Side-chain swaps in a minibinder against a DUF1857 protein

The target is a DUF1857-domain-containing protein from Basidiomycota.

Target sequence: MASFAATVLINPEGASPVLTEEQVWRGLQFKGRNPKEFVPMITSAEVLKETDEGSKYTRKVSFGGSPPINETIQEYEPSMVYFEMETGTRVTNVVSYNEKDELLLTFTFSNGIPGIQGDRPSSKELNGKIGAAVAHSVEVIRKMVQEGKL

Starting binder: SKEELEALQEERREFSRDGMFALFFDYVEEKYKTGSPEAKKKFDRQLAKVIKLSKKVDEALQEEIEAQ

The two are predicted to dock like this:
């Protein structure tokens, strides 16, 4: 079962608008409840059950209109969202800082990576895919802030 | 018919969850390496095909339910 983690700088040189920790966190919260906006093959998502004042929930999601599956999400504001996929894969979205106090976004995958089968690809190949997916999520969040939606 | 439903379901099965994640990862990788709008267009075309197929499965399933 493959595992990997990829990190991007949230505000690279020239980023506009510059995202705050709070804006990134609200974007990740929105992503959890509205994943289609970030991962377009997720064609429906419905929150089924919420506990802990909304910080823990189950969502039912479908891919390309297929029969849906359940995922459990746990939020640890303002730093981490934890996903437990029905397939056994565990995913985190982590907001952190580097030694220059710059914001970073990391996705981790353990116990399998969706779309990756067989022998584990090299770390460079995985980063080309997974690192791009992290950057894509930041791009969606930046656009939402720019449009006043966050 | 049941046979038509089963054939559609088998065709839909070729577009597994893993397959769709692979398409998404290919899309974002190509987007960030090239900047080309073709990456999104290719992804949108494949997703549209999968959604259309899923609708056909739903319609065939509904027809079988109503025939009972």
């Amino acid at each position: 079962m493959a595992s990997f983690a990829a990190t991007v700088l949230i505000n690279p040189e020239g980023a506009s608008p510059v995202l705050t920790e709070e804006q990134v966190w609200r974007g990740l919260q929105f992503k959890g409840r509205n994943p289609k906006e970030f991962v377009p093959m997720i064609t429906s998502a419905e929150v089924l059950k919420e506990t802990d004042e909304g910080s823990k929930y189950t969502r039912k999601v479908s891919f390309g209109g297929s029969p849906p599956i359940n995922e459990t999400i746990q939020e640890y504001e303002p730093s981490m969202v934890y996903f437990e996929m029905e397939t056994g894969t565990r995913v985190t979205n982590v907001v952190s800082y580097n030694e220059k106090d710059e914001l970073l976004l990391t996705f981790t995958f353990s116990n399998g990576i969706p779309g990756i089968q067989g022998d584990r690809p090299s770390s460079k190949e995985l980063n080309g895919k997974i690192g791009a997916a992290v950057a894509h999520s930041v791009e969606v969040i930046r656009k939402m802030v720019q449009e006043g939606k966050l | 018919s049941k046979e038509e439903l089963e054939a559609l379901q088998e065709e839909r099965r070729e577009f597994s969850r893993d397959g769709m994640f692979a398409l998404f990862f290919d899309y974002v990788e190509e987007k960030y390496k090239t900047g080309s709008p073709e990456a999104k267009k290719k992804f949108d075309r494949q997703l549209a095909k999968v959604i259309k197929l899923s609708k056909k499965v739903d319609e065939a399933l509904q027809e079988e339910i109503e025939a009972q």

All structures and effects on binding described here are computed predictions, with no experimental test behind them.

1. What does D18->K/E29->K do, given that binder D18 hydrogen-bonds to target Q117 and the G115 backbone, and binder E29 forms a salt bridge with target K129? The variant is predicted to be strongly deleterious, so the starting design remains the incumbent, the best so far. K18 finds no lasting partner, while K29 still touches target G128 and K129 without the salt bridge. Lost polar bonds and repulsion between lysines may both contribute.

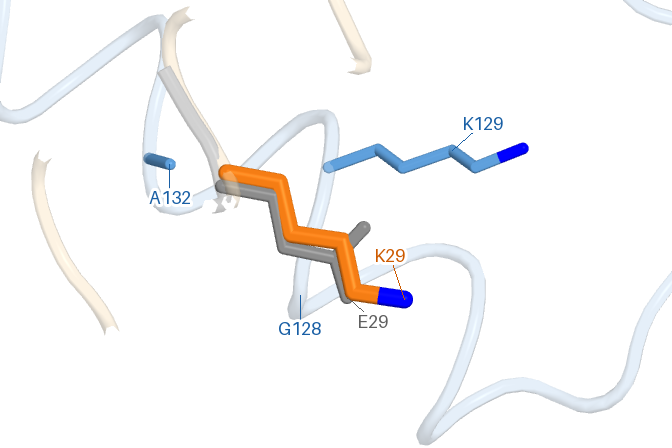
E29->K is shown with the old side chain in gray, the new one in orange, and target G128, K129 and A132 in blue. Only one of the repeated predictions is pictured each time, with dashes for its possible hydrogen bonds; a bond that most other predictions lack is treated as absent in the text.

2. On the binder's second helix, F43 rests against target P40 and M41, and I51 against target T43 and G64. How does F43->G/I51->D fare? The predicted effect is severely deleterious. Neither new residue holds a contact, and binder K31 loses its bonds to target H136 and E139. Removing this nonpolar support probably unsettles the first helix too.

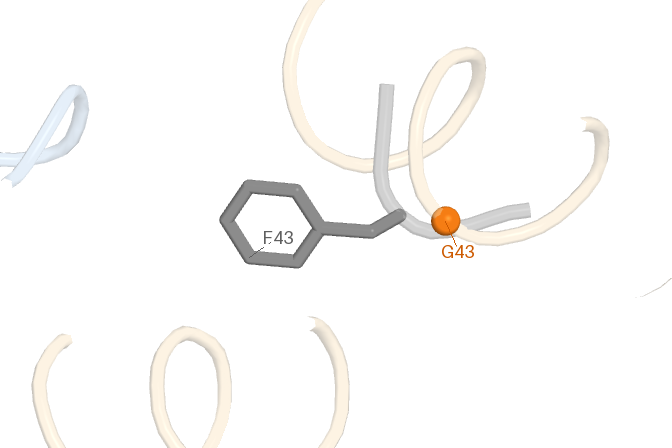
F43->G is shown with the old binder overlaid on the new pose and no target residue near enough to draw.

3. Binder M20, on the first helix, touches target M41. Does M20->I matter? It is predicted to be neutral and is not kept. Isoleucine also meets M41, suggesting that another nonpolar side chain of similar size can serve here.

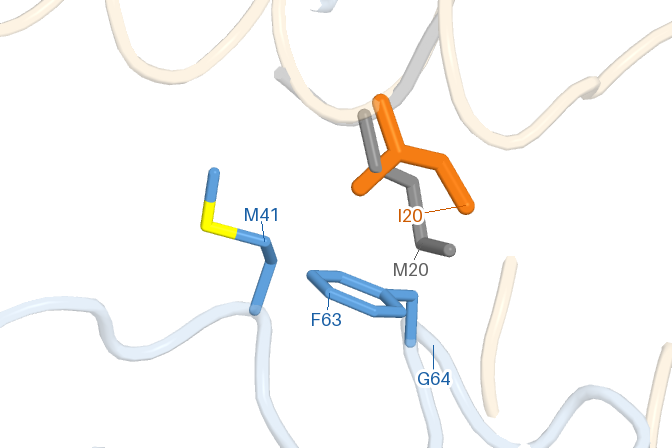
M20->I appears beside target M41, F63 and G64.

4. Binder F24 lies against target loop residues V39, P40 and M41 and helix residue H136. What follows from F24->V? This swap is predicted to be highly deleterious. Valine retains V39 and M41 but loses P40 and H136, apparently being too short to span loop and helix.

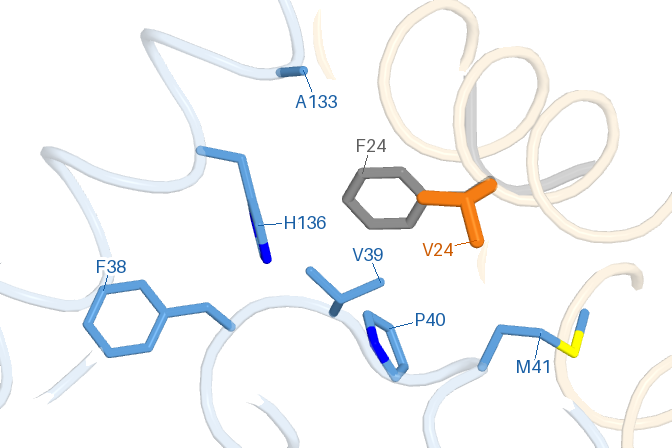
F24->V is shown among target V39, P40, M41 and H136.

5. What if F24->K puts lysine between that same target loop and H136? The prediction is strongly deleterious. No reliable bound arrangement emerges, plausibly because a charged group is costly to bury on this largely nonpolar surface.

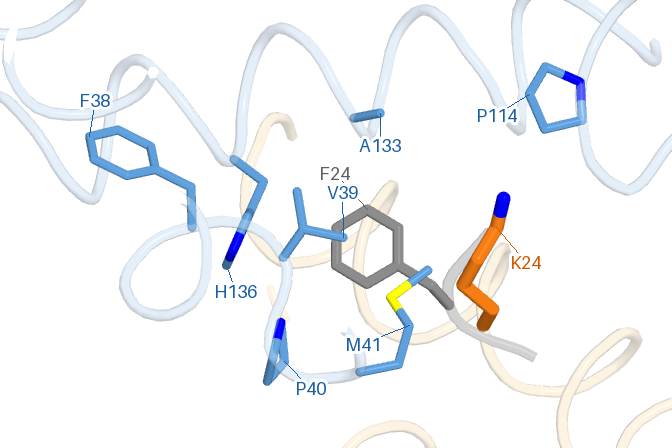
F24->K is overlaid on the incumbent's pose near target V39, P40, M41 and H136.

6. Binder F21 nestles against target M41, F63 and P114, while binder S54 hydrogen-bonds to the target's G64 backbone and touches G65. How does F21->L/S54->A compare? It is predicted to be very deleterious, and the binder cannot be placed with confidence. Losing the aromatic ring, the hydroxyl or both could be responsible.

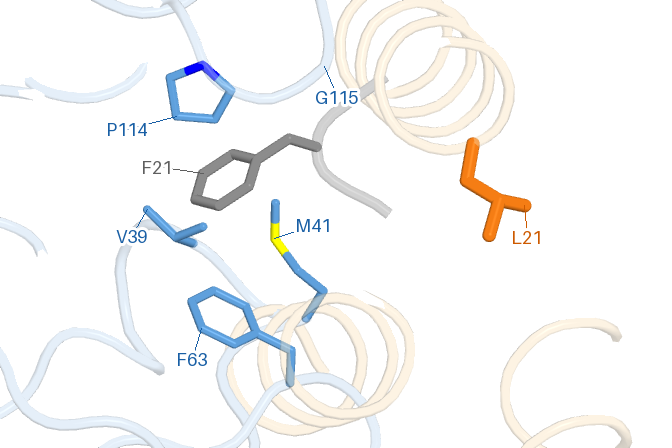
F21->L is overlaid on the incumbent's pose beside target M41, F63 and P114.

7. What does F21->W do where phenylalanine meets target M41, F63 and P114? The swap is predicted to be beneficial, and this variant becomes the incumbent. Tryptophan keeps those partners and reaches target V39 and M85, while binder F25 gains contact with target P114. The larger ring seems to fill this hydrophobic patch more fully.

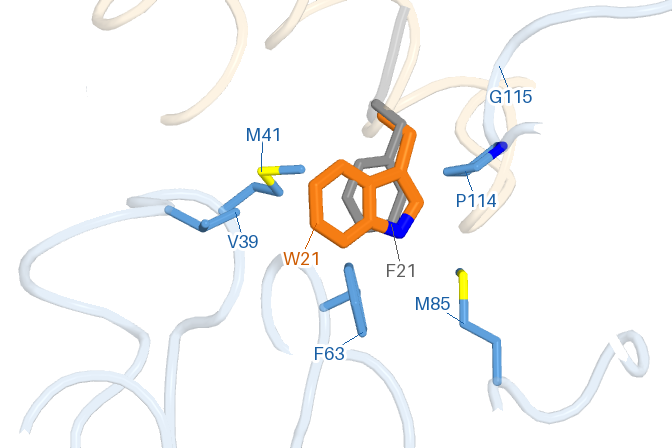
F21->W appears with target V39, M41, F63, M85 and P114.

8. Binder L47, on the second helix, leans on target P40 and M41. What comes of L47->V? The predicted effect is neutral, so leucine stays. Valine holds M41 but loses P40, and binder W21 parts from target M85, suggesting that neither lost contact is essential.

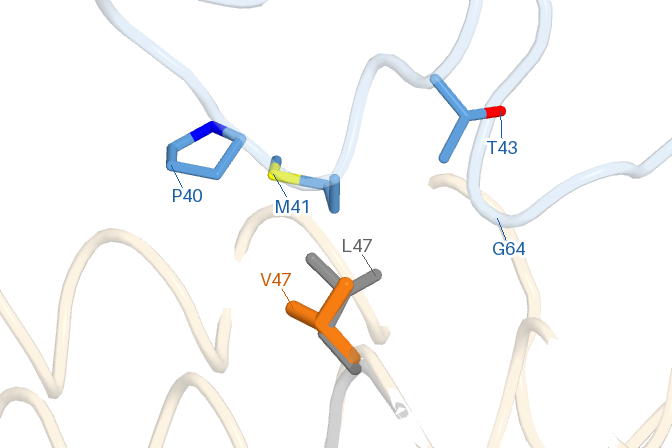
L47->V is shown near target P40, M41, T43 and G64.

9. Binder D18 bonds to target G115 and Q117. Binder Y32 lies along target A132, A135 and H136, hydrogen-bonding to E139 and the A135 backbone. What does D18->E/Y32->R change? The pair is predicted to be neutral and is not adopted. E18 keeps the G115 backbone bond and touches target P114, while R32 retains A132 and A135. Arginine's aliphatic stem may partly stand in for the ring.

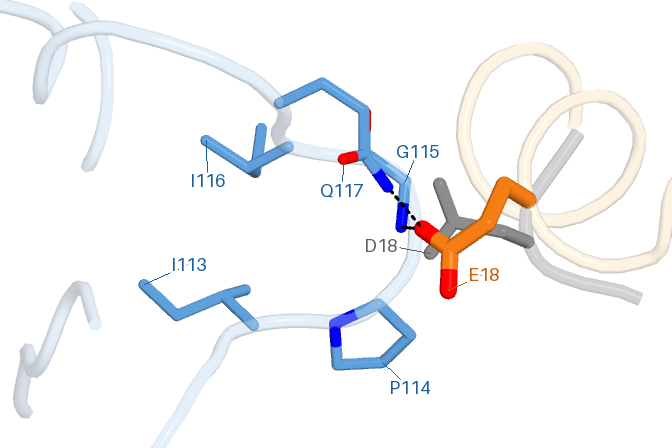
D18->E appears alongside target P114, G115 and Q117.

10. How does F24->M fare in place of the ring that touches target V39, P40, M41 and H136? It is predicted to be strongly deleterious. Methionine preserves the loop contacts but misses H136. Together with the valine and lysine results, this suggests that the position needs a broad aromatic surface as well as hydrophobicity.

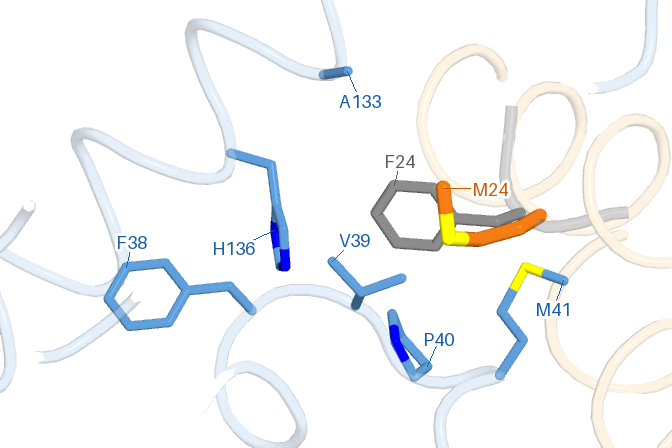
F24->M is shown with target V39, P40, M41 and H136.

11. With binder A22 against target G115, and binder L47 against target P40 and M41, what does A22->N/L47->T do? The variant is predicted to be deleterious. N22 adds a hydrogen bond to the G115 backbone, but T47 keeps only M41. Binder W21 also loses target M41, and binder F25 loses target P114. The new bond may not repay the lost packing, though neither swap is tested alone.

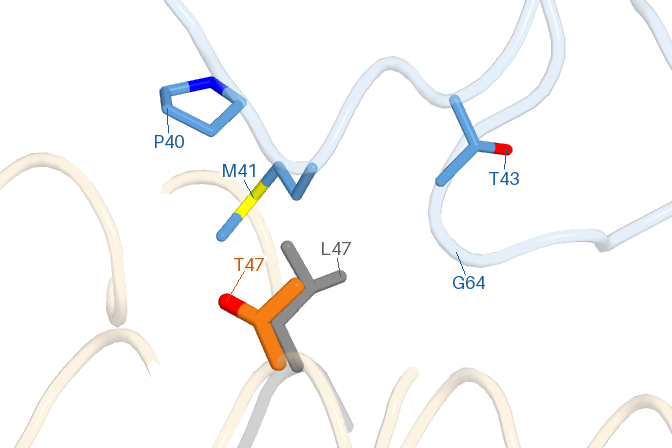
L47->T appears near target P40, M41, T43 and G64.

12. Binder V28 fits against target A132, A133 and H136, and its neighbor E29 pairs with target K129. What happens with V28->Y/E29->D? The outcome is predicted to be severely deleterious, with no dependable model of the complex. Tyrosine may crowd the target helix, and the shorter aspartate may reach K129 poorly.

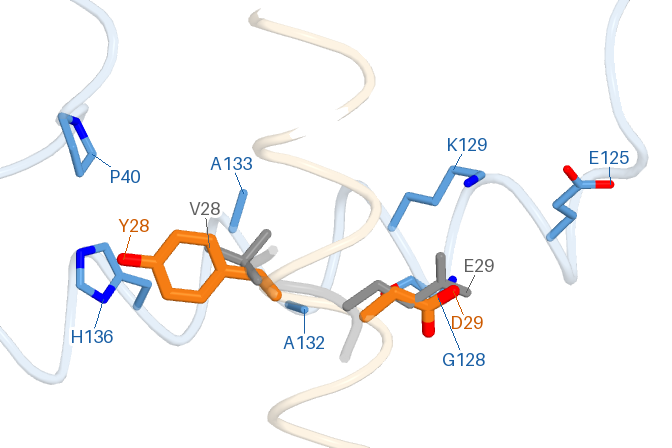
V28->Y/E29->D is shown with target K129, A132, A133 and H136.

13. What does Y32->R do alone, given tyrosine's contacts with target A132, A135, H136 and E139? It is predicted to be neutral, and tyrosine is retained. Arginine covers A132 and A135 and hydrogen-bonds to the target's G131 backbone. Tyrosine's bond to E139 therefore looks replaceable.

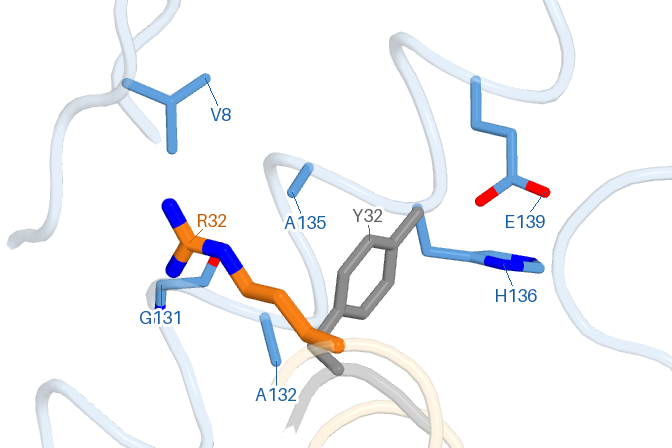
Y32->R appears beside target G131, A132, A135, H136 and E139.

14. Binder F43 and L47 both cover target P40 and M41. How does F43->I/L47->D turn out? The prediction is highly deleterious, and the binder's placement becomes uncertain. A carboxylate facing nonpolar residues is a plausible cause, although loss of the F43 ring may also count.

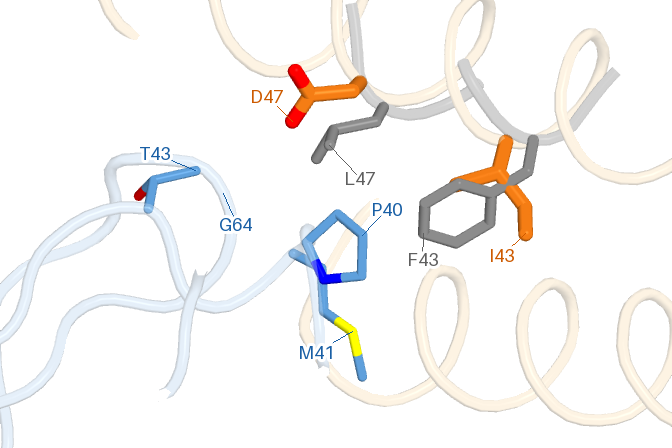
F43->I/L47->D is overlaid on the incumbent's pose near target P40, M41, T43 and G64.

15. Binder R12 hydrogen-bonds to the target's F63 backbone, and binder D18 to target G115 and Q117. What results from R12->M/D18->E? The pair is predicted to be beneficial and joins W21 in the incumbent. M12 has no persistent target contact, E18 bonds to both Q117 and the G115 backbone, and binder R13 now touches target P67. Some second-helix packing is lost, so the contacts do not readily explain the gain. D18->E also appeared in a neutral variant, which hints at a role for R12->M without isolating it.

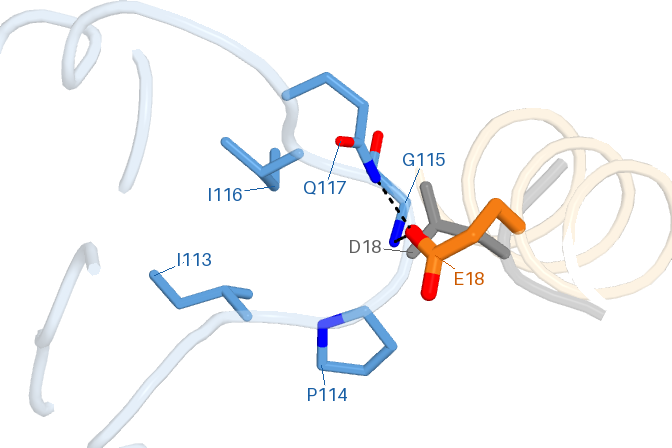
D18->E is shown next to target P114, G115 and Q117.

16. What does V28->P do where valine meets target A132, A133 and H136? It is predicted to be strongly deleterious, and no convincing bound structure is found. Proline lacks the backbone NH needed for helical hydrogen bonding, so it probably distorts the binder's first helix.

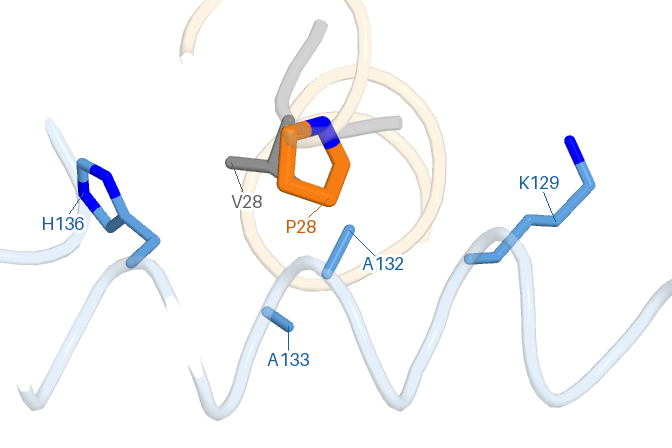
V28->P is overlaid on the incumbent's pose beside target K129, A132, A133 and H136.

17. Binder L47 now touches only target M41. What is the effect of L47->M? The swap is predicted to be very deleterious. Methionine still meets M41, but binder R13 loses target P67 and binder I51 loses target G64, while binder R17 gains a bond to the P67 backbone. The longer side chain may shift the binder, though these changes hardly explain so large a penalty.

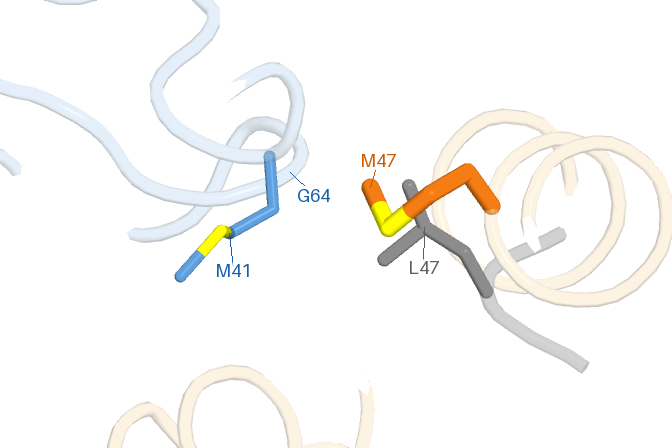
L47->M appears with target M41 and G64.

The best design overall carries R12->M/D18->E/F21->W, a combination predicted to be strongly beneficial relative to the start, and its interface is modeled with confidence.

Final binder: SKEELEALQEEMREFSREGMWALFFDYVEEKYKTGSPEAKKKFDRQLAKVIKLSKKVDEALQEEIEAQ

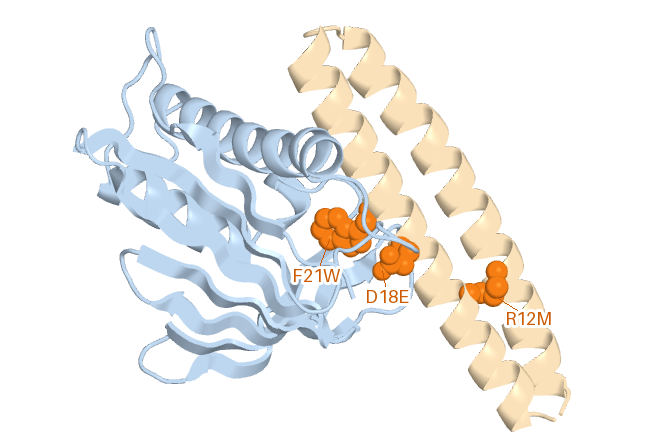
The final complex shows the target in pale blue and the binder in pale orange, with side chains that differ from the start as orange spheres.

Against this target, the predictions favor an aromatic core on the binder's first helix. Tryptophan suits position 21, against target V39, M41, F63 and P114. Phenylalanine suits position 24, bridging the target's V39 to M41 loop and H136. Nearby, they favor keeping compact V28 against the target helix, an acidic residue at 18 for target G115 and Q117, and E29 opposite target K129, although the evidence for the acids comes from paired swaps. Binder positions 20 and 32 tolerate isoleucine and arginine respectively, and position 12 need not touch the target.

On the second helix, the predictions favor nonpolar support for target P40, M41 and G64, supplied by binder F43, leucine or valine at 47, and I51. They disfavor valine, methionine or lysine at 24, proline at 28 and methionine at 47, as well as combinations that reverse the charges at 18 and 29 or bring aspartate onto the second helix's contact face.